The binder covers a mostly helical, largely polar surface of a DUF6455 domain-containing protein from Rhodobacterales, with loop residues at its edges. The binder itself is a helical minibinder of 76 residues. All structures and outcomes here are computed from models of the complex, not measured.

Target sequence: MMKFGTYEAHARLVERMADALGVDLTERAQRGEDPSETEVRNRVHRCQGCTAPEACVTFLDRLAQAGDKAPSAPDFCRNRNELARLAAE

Starting binder sequence: NLSPAEQNLAFSPRLSGIYQAYLNATPSQLPEVEREFLALYAEIDRAYKARRSKDLRDQLEIIDIFLADLRARMAQ

Modelled complex:
Amino acid sequence: MMKFGTYEAHARLVERMADALGVDLTERAQRGEDPSETEVRNRVHRCQGCTAPEACVTFLDRLAQAGDKAPSAPDFCRNRNELARLAAE
Amino acid sequence: NLSPAEQNLAFSPRLSGIYQAYLNATPSQLPEVEREFLALYAEIDRAYKARRSKDLRDQLEIIDIFLADLRARMAQ
Repeated sequence: MMKFGTYEAHARLVERMADALGVDLTERAQRGEDPSETEVRNRVHRCQGCTAPEACVTFLDRLAQAGDKAPSAPDFCRNRNELARLAAE
Repeated sequence: NLSPAEQNLAFSPRLSGIYQAYLNATPSQLPEVEREFLALYAEIDRAYKARRSKDLRDQLEIIDIFLADLRARMAQ
């Protein structure tokens, strides 16, 4: 497991959180909704600012084990608004 | 000389580097890291005012978040 705070660890968390909310970033890219490289990095930087990465992993692990999705990200997630916007599109 | 789009891409690696410095900073080093965030903020703000984009606005908001966290740590 990569150390929390690093870009790489948080890139994986962003991907996992999107999937947990039913936001298929790959499928959206296939529809021509590709994010810019800067937008991709901005999502990761927001996650790097997270104060609760262990709670984030716990949330994601519980959903993955149950095979469930969540209606929204936890309140602590700095990508919460960005992902909610994507989920509503 | 870099185009506006190339300048915007250069901001992301610099932001990552300053955040890495933040993660490694002792309390006595925090004021210098704060100055680095503020300097980058000023550069991004000028680029944003010259040519607005969502990506630049988002970067300004991200730096605001990092500064709030850093300033909370300085107050401890």

Each candidate makes one change to the reference, the best design so far, which is initially the starting binder.

S12E, in binder helix 1, is predicted to be neutral. The serine rests against target R41, while the glutamate adds a salt bridge to it and a hydrogen bond to target H45. Binder S16 loses its own hydrogen bond to H45, which may offset these gains. The change is not kept.

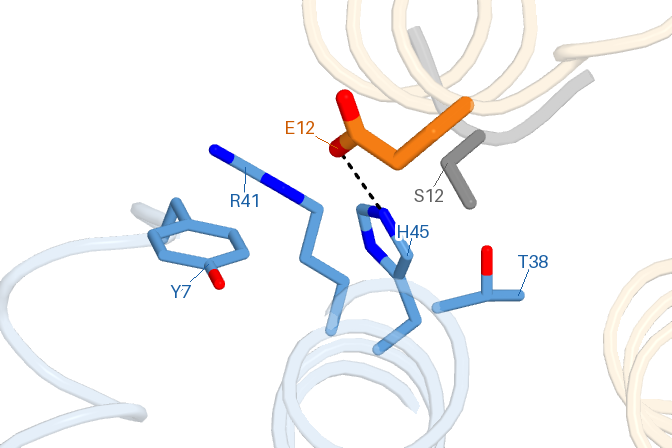
S12E with target Y7, T38, R41 and H45, showing the old side chain in gray, the new one in orange and target residues in blue. The close-ups each come from a single predicted structure, whose polar contacts are dashed; the description keeps to bonds found in a majority of the models.

D55A, in helix 3, is predicted to be neutral and is set aside. The aspartate hydrogen-bonds to target S36 and touches T38 and the similarly charged E39. Alanine retains only the T38 contact and a backbone hydrogen bond to target N42, so relief from charge repulsion may balance the lost bond.

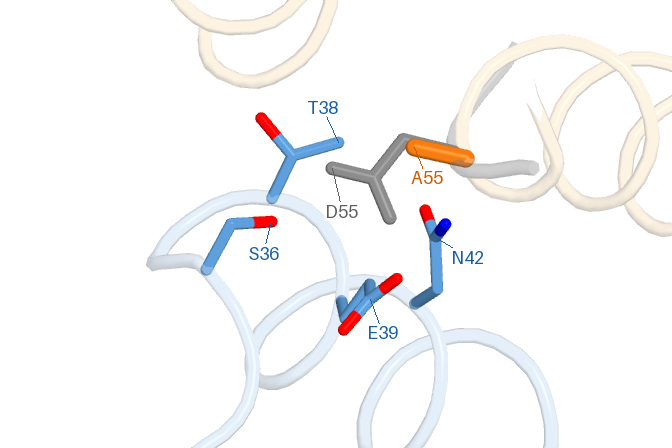
D55A with target S36, T38, E39 and N42.

For L23Q, in helix 1, the predicted effect is neutral. Leucine sits against G5 in a target loop, which glutamine only grazes. The leucine contact therefore seems to contribute little, and the reference stays as it is.

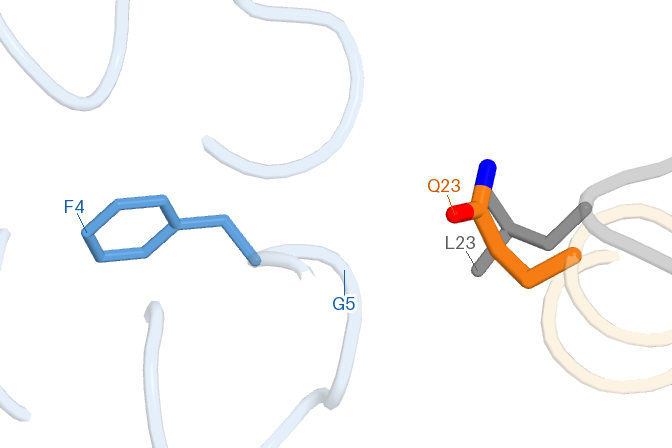
L23Q beside target F4 and G5.

D55K is predicted to be strongly deleterious. The aspartate lies among target S36, T38, E39 and N42, but the lysine candidate cannot be placed reliably on the target, so its contacts are unknown. Since alanine is tolerated, lysine's length or positive charge is a likelier cause than loss of the acid. Aspartate stays.

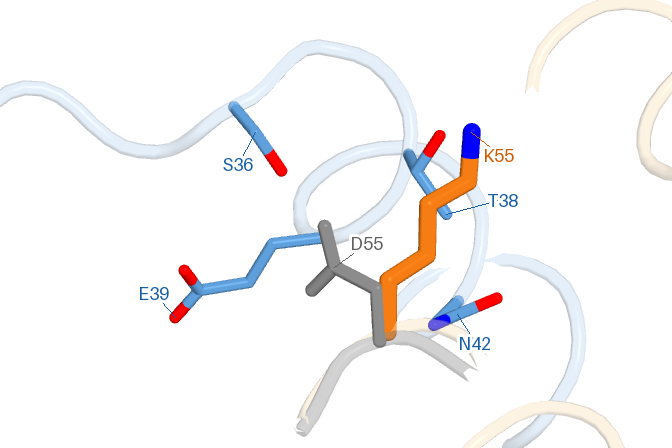
D55K laid onto the reference pose, with target S36, T38, E39 and N42.

P13D, in helix 1, is predicted to be strongly beneficial. Proline makes no consistent contact with the target, whereas aspartate forms a salt bridge with R41. That arginine also comes to lie against binder L9 instead of S12. The new charge pair probably drives the gain, though removing a proline may also suit the helix. This candidate becomes the reference.

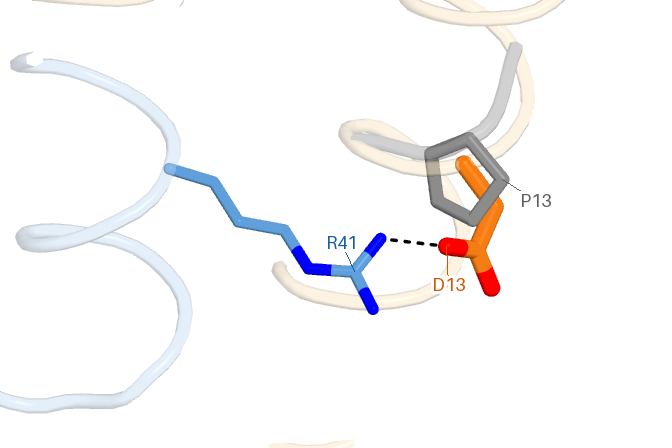
P13D with target R41.

With S12Y, the prediction is strongly deleterious. The serine now only brushes target R41 and H45, while tyrosine presses against both and hydrogen-bonds to H45. However, R41 loses its salt bridge with binder D13 and its contact with L9. The ring appears to disrupt a more valuable arrangement than it creates, and it is dropped.

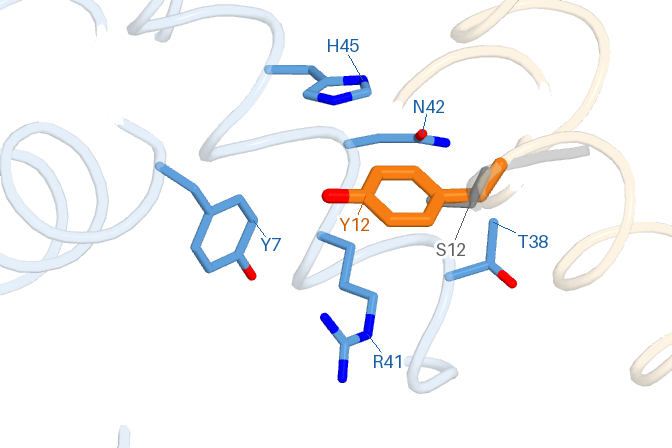
S12Y among target Y7, T38, R41, N42 and H45.

S12Q is predicted to be strongly deleterious and is not kept. No dependable model of the complex emerges to compare with serine's light touch on target R41 and H45. The similarly sized glutamate is neutral in the starting binder, so the difference may lie in its charge, or in there being less room once binder D13 engages R41.

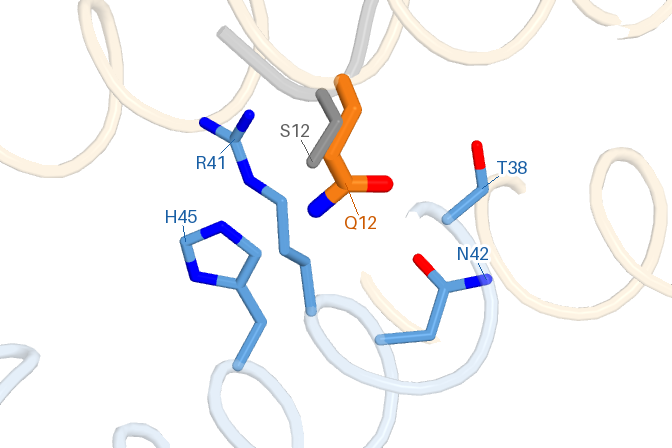
S12Q with target T38, R41, N42 and H45.

L9R, in helix 1, has a deleterious predicted effect. Leucine lies against target E37 and R41 and makes a backbone hydrogen bond to T38. Arginine gains a salt bridge with E37, but gives up the other two interactions and brings positive charge close to R41. These costs seem to outweigh the new charge pair, and leucine remains.

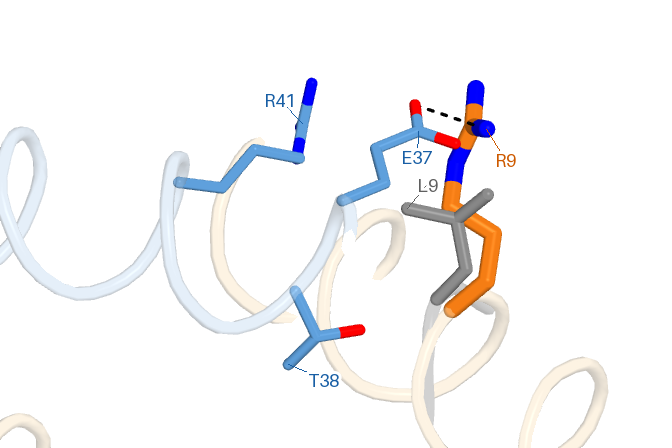
L9R with target E37, T38 and R41.

Y19G, in helix 1, is predicted to be neutral. Tyrosine leans on target Q48 and hydrogen-bonds to its backbone, and glycine does neither. Binder L23 and F66 pick up contacts with target F4, while F66 leaves H45 and G49. This rearrangement may compensate for the missing ring. The reference keeps its tyrosine.

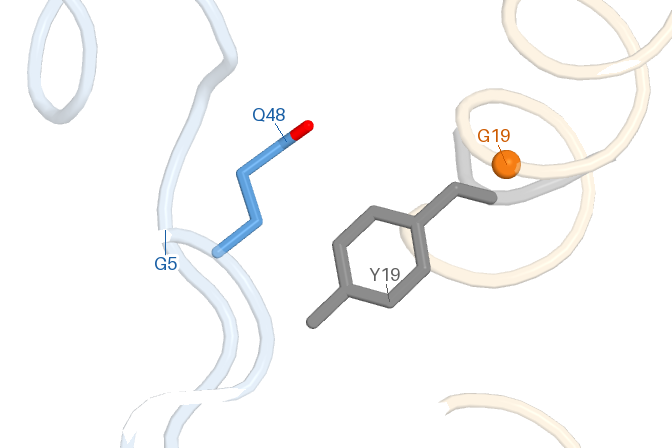
Y19G with target G5 and Q48.

The predicted effect of S12R is strongly deleterious. Serine sits lightly beside target R41 and H45, but the arginine candidate has no reliable bound arrangement from which to read contacts. A long, positive side chain could both crowd and repel R41. The change is discarded.

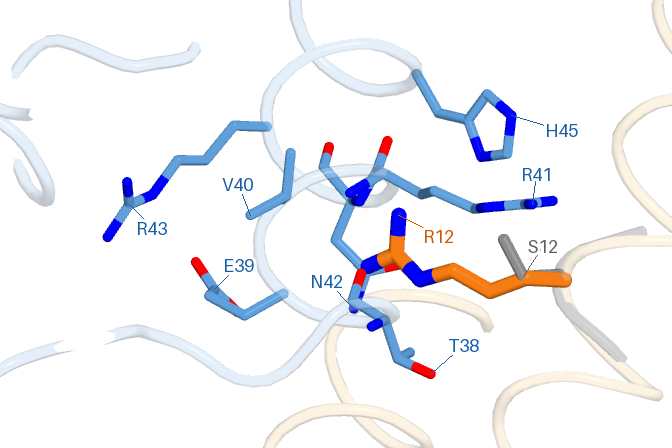
S12R laid onto the reference pose, with target residues including T38, R41, N42 and H45.

N8L, in helix 1, is predicted to be strongly deleterious. Both side chains touch target T38, but with leucine, binder L9 loses its contact with target R41 and binder D55 loses its backbone hydrogen bond to target N42. Asparagine may help seat both helices, although these small shifts do not fully explain so large an effect. N8 is retained.

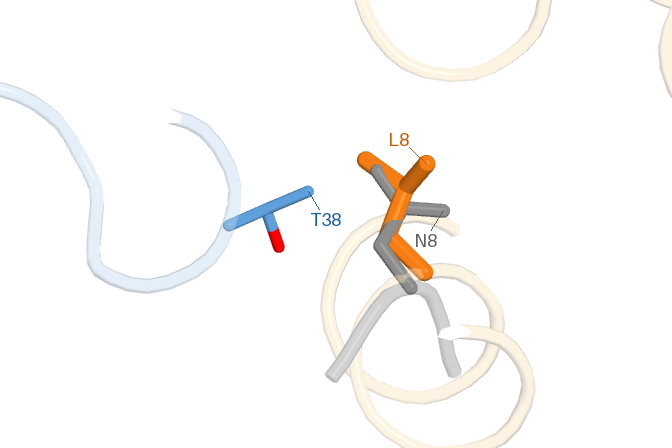
N8L beside target T38.

For L9Q, the prediction is deleterious. Glutamine keeps the contact with target E37 and adds hydrogen bonds to T38, but no longer lies against R41. Arginine at this position loses the same contact, suggesting that a nonpolar surface against R41 is worth more than extra polar bonds. The reference is unchanged.

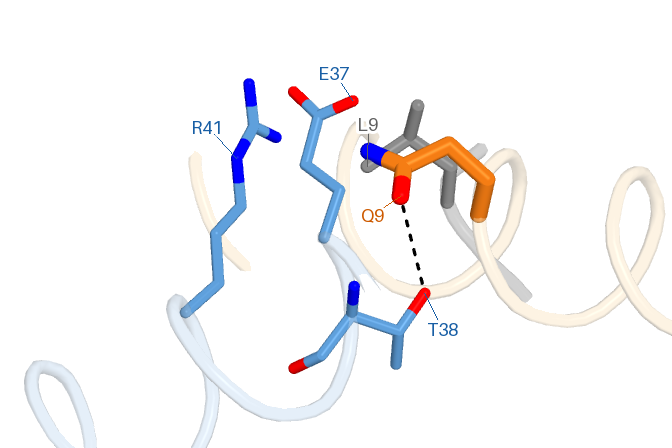
L9Q with target E37, T38 and R41.

D55N is predicted to be neutral and is not carried forward. Asparagine hydrogen-bonds to target T38 and N42, giving up the bond to S36 and removing the negative charge near E39. Meanwhile, target R41 gains a hydrogen bond from binder S12 and loses its contact with L9. As with alanine, the acid looks dispensable.

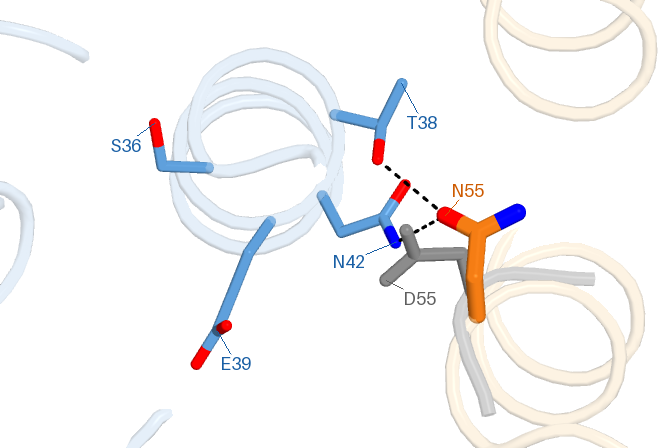
D55N with target S36, T38, E39 and N42.

L23H is predicted to be beneficial. Histidine rests on target G5 just as leucine does, so the contacts alone do not explain the gain. A flat ring may fit the exposed backbone of glycine better than either leucine or glutamine. This candidate becomes the reference, with D13 retained.

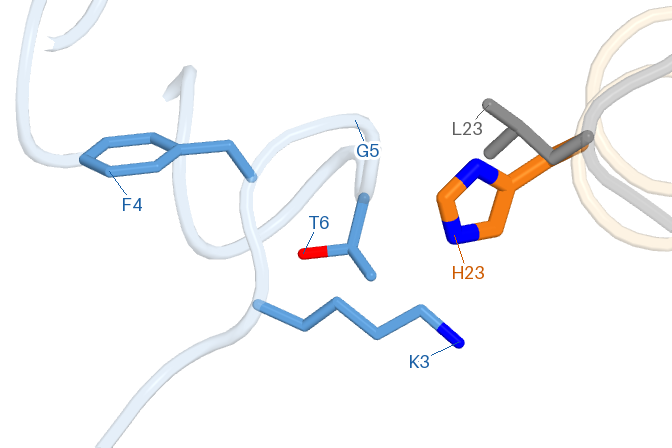
L23H with target K3, F4, G5 and T6.

A5L, in helix 1, comes out as deleterious in the prediction. Alanine and leucine both only skim target T38, so the added bulk gains no interface, and the contacts give no clear cause for the penalty. Alanine stays.

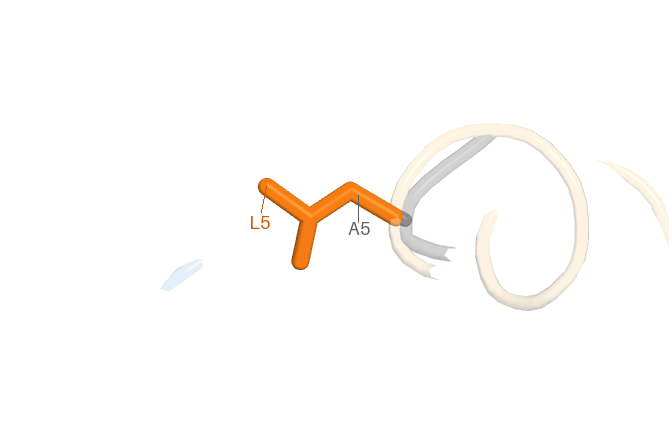
A5L, with no target residue close enough to be drawn.

E36Q, in helix 2, is predicted to be neutral. Neither side chain makes lasting contact with the target, which probably explains why removing the charge matters so little. The change is not adopted.

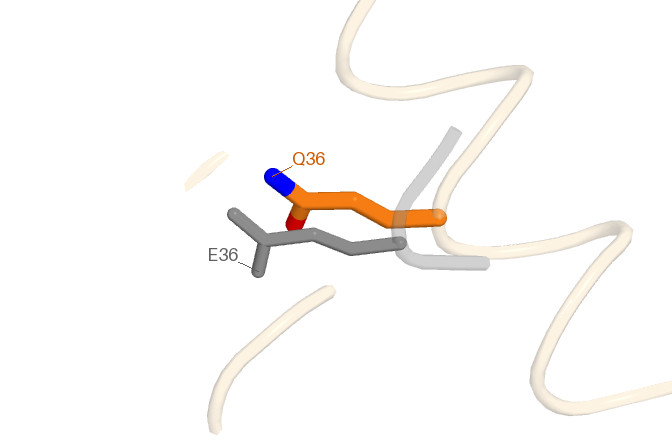
E36Q, with no target residue near enough to appear.

The highest-ranked design is P13D+L23H, predicted to bind far better than the starting binder and modelled with a confident interface.

Its sequence: NLSPAEQNLAFSDRLSGIYQAYHNATPSQLPEVEREFLALYAEIDRAYKARRSKDLRDQLEIIDIFLADLRARMAQ

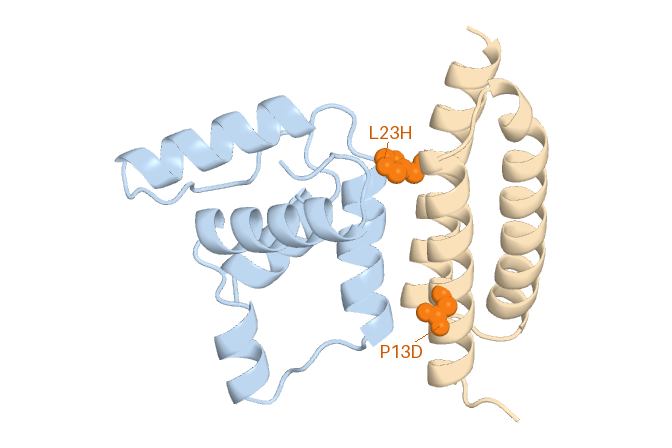
The whole P13D+L23H complex, with the target in pale blue, the binder in pale orange and the changed side chains as orange spheres.

For this target, the predictions favor a binder whose first helix is arranged around R41, with aspartate at position 13 for the salt bridge and leucine at 9 spanning target E37 and R41. They also favor a small serine at 12, asparagine at 8 against target T38, and histidine at 23 over target G5. Tyrosine at 19 appears dispensable, and position 55 accepts aspartate, asparagine or alanine.

The rest of the modelled interface is untested by substitution. Binder D58 pairs with target R46, while the hydrophobic binder residues L15, I62, I65 and F66 together cover target N42, H45, R46, Q48, G49 and R78.

The predictions argue against large side chains at binder position 12 alongside D13, arginine or glutamine at 9, leucine at 5 or 8, and lysine at 55. Even changes that add hydrogen bonds or a salt bridge can be predicted to be deleterious when they disturb the contacts around target R41.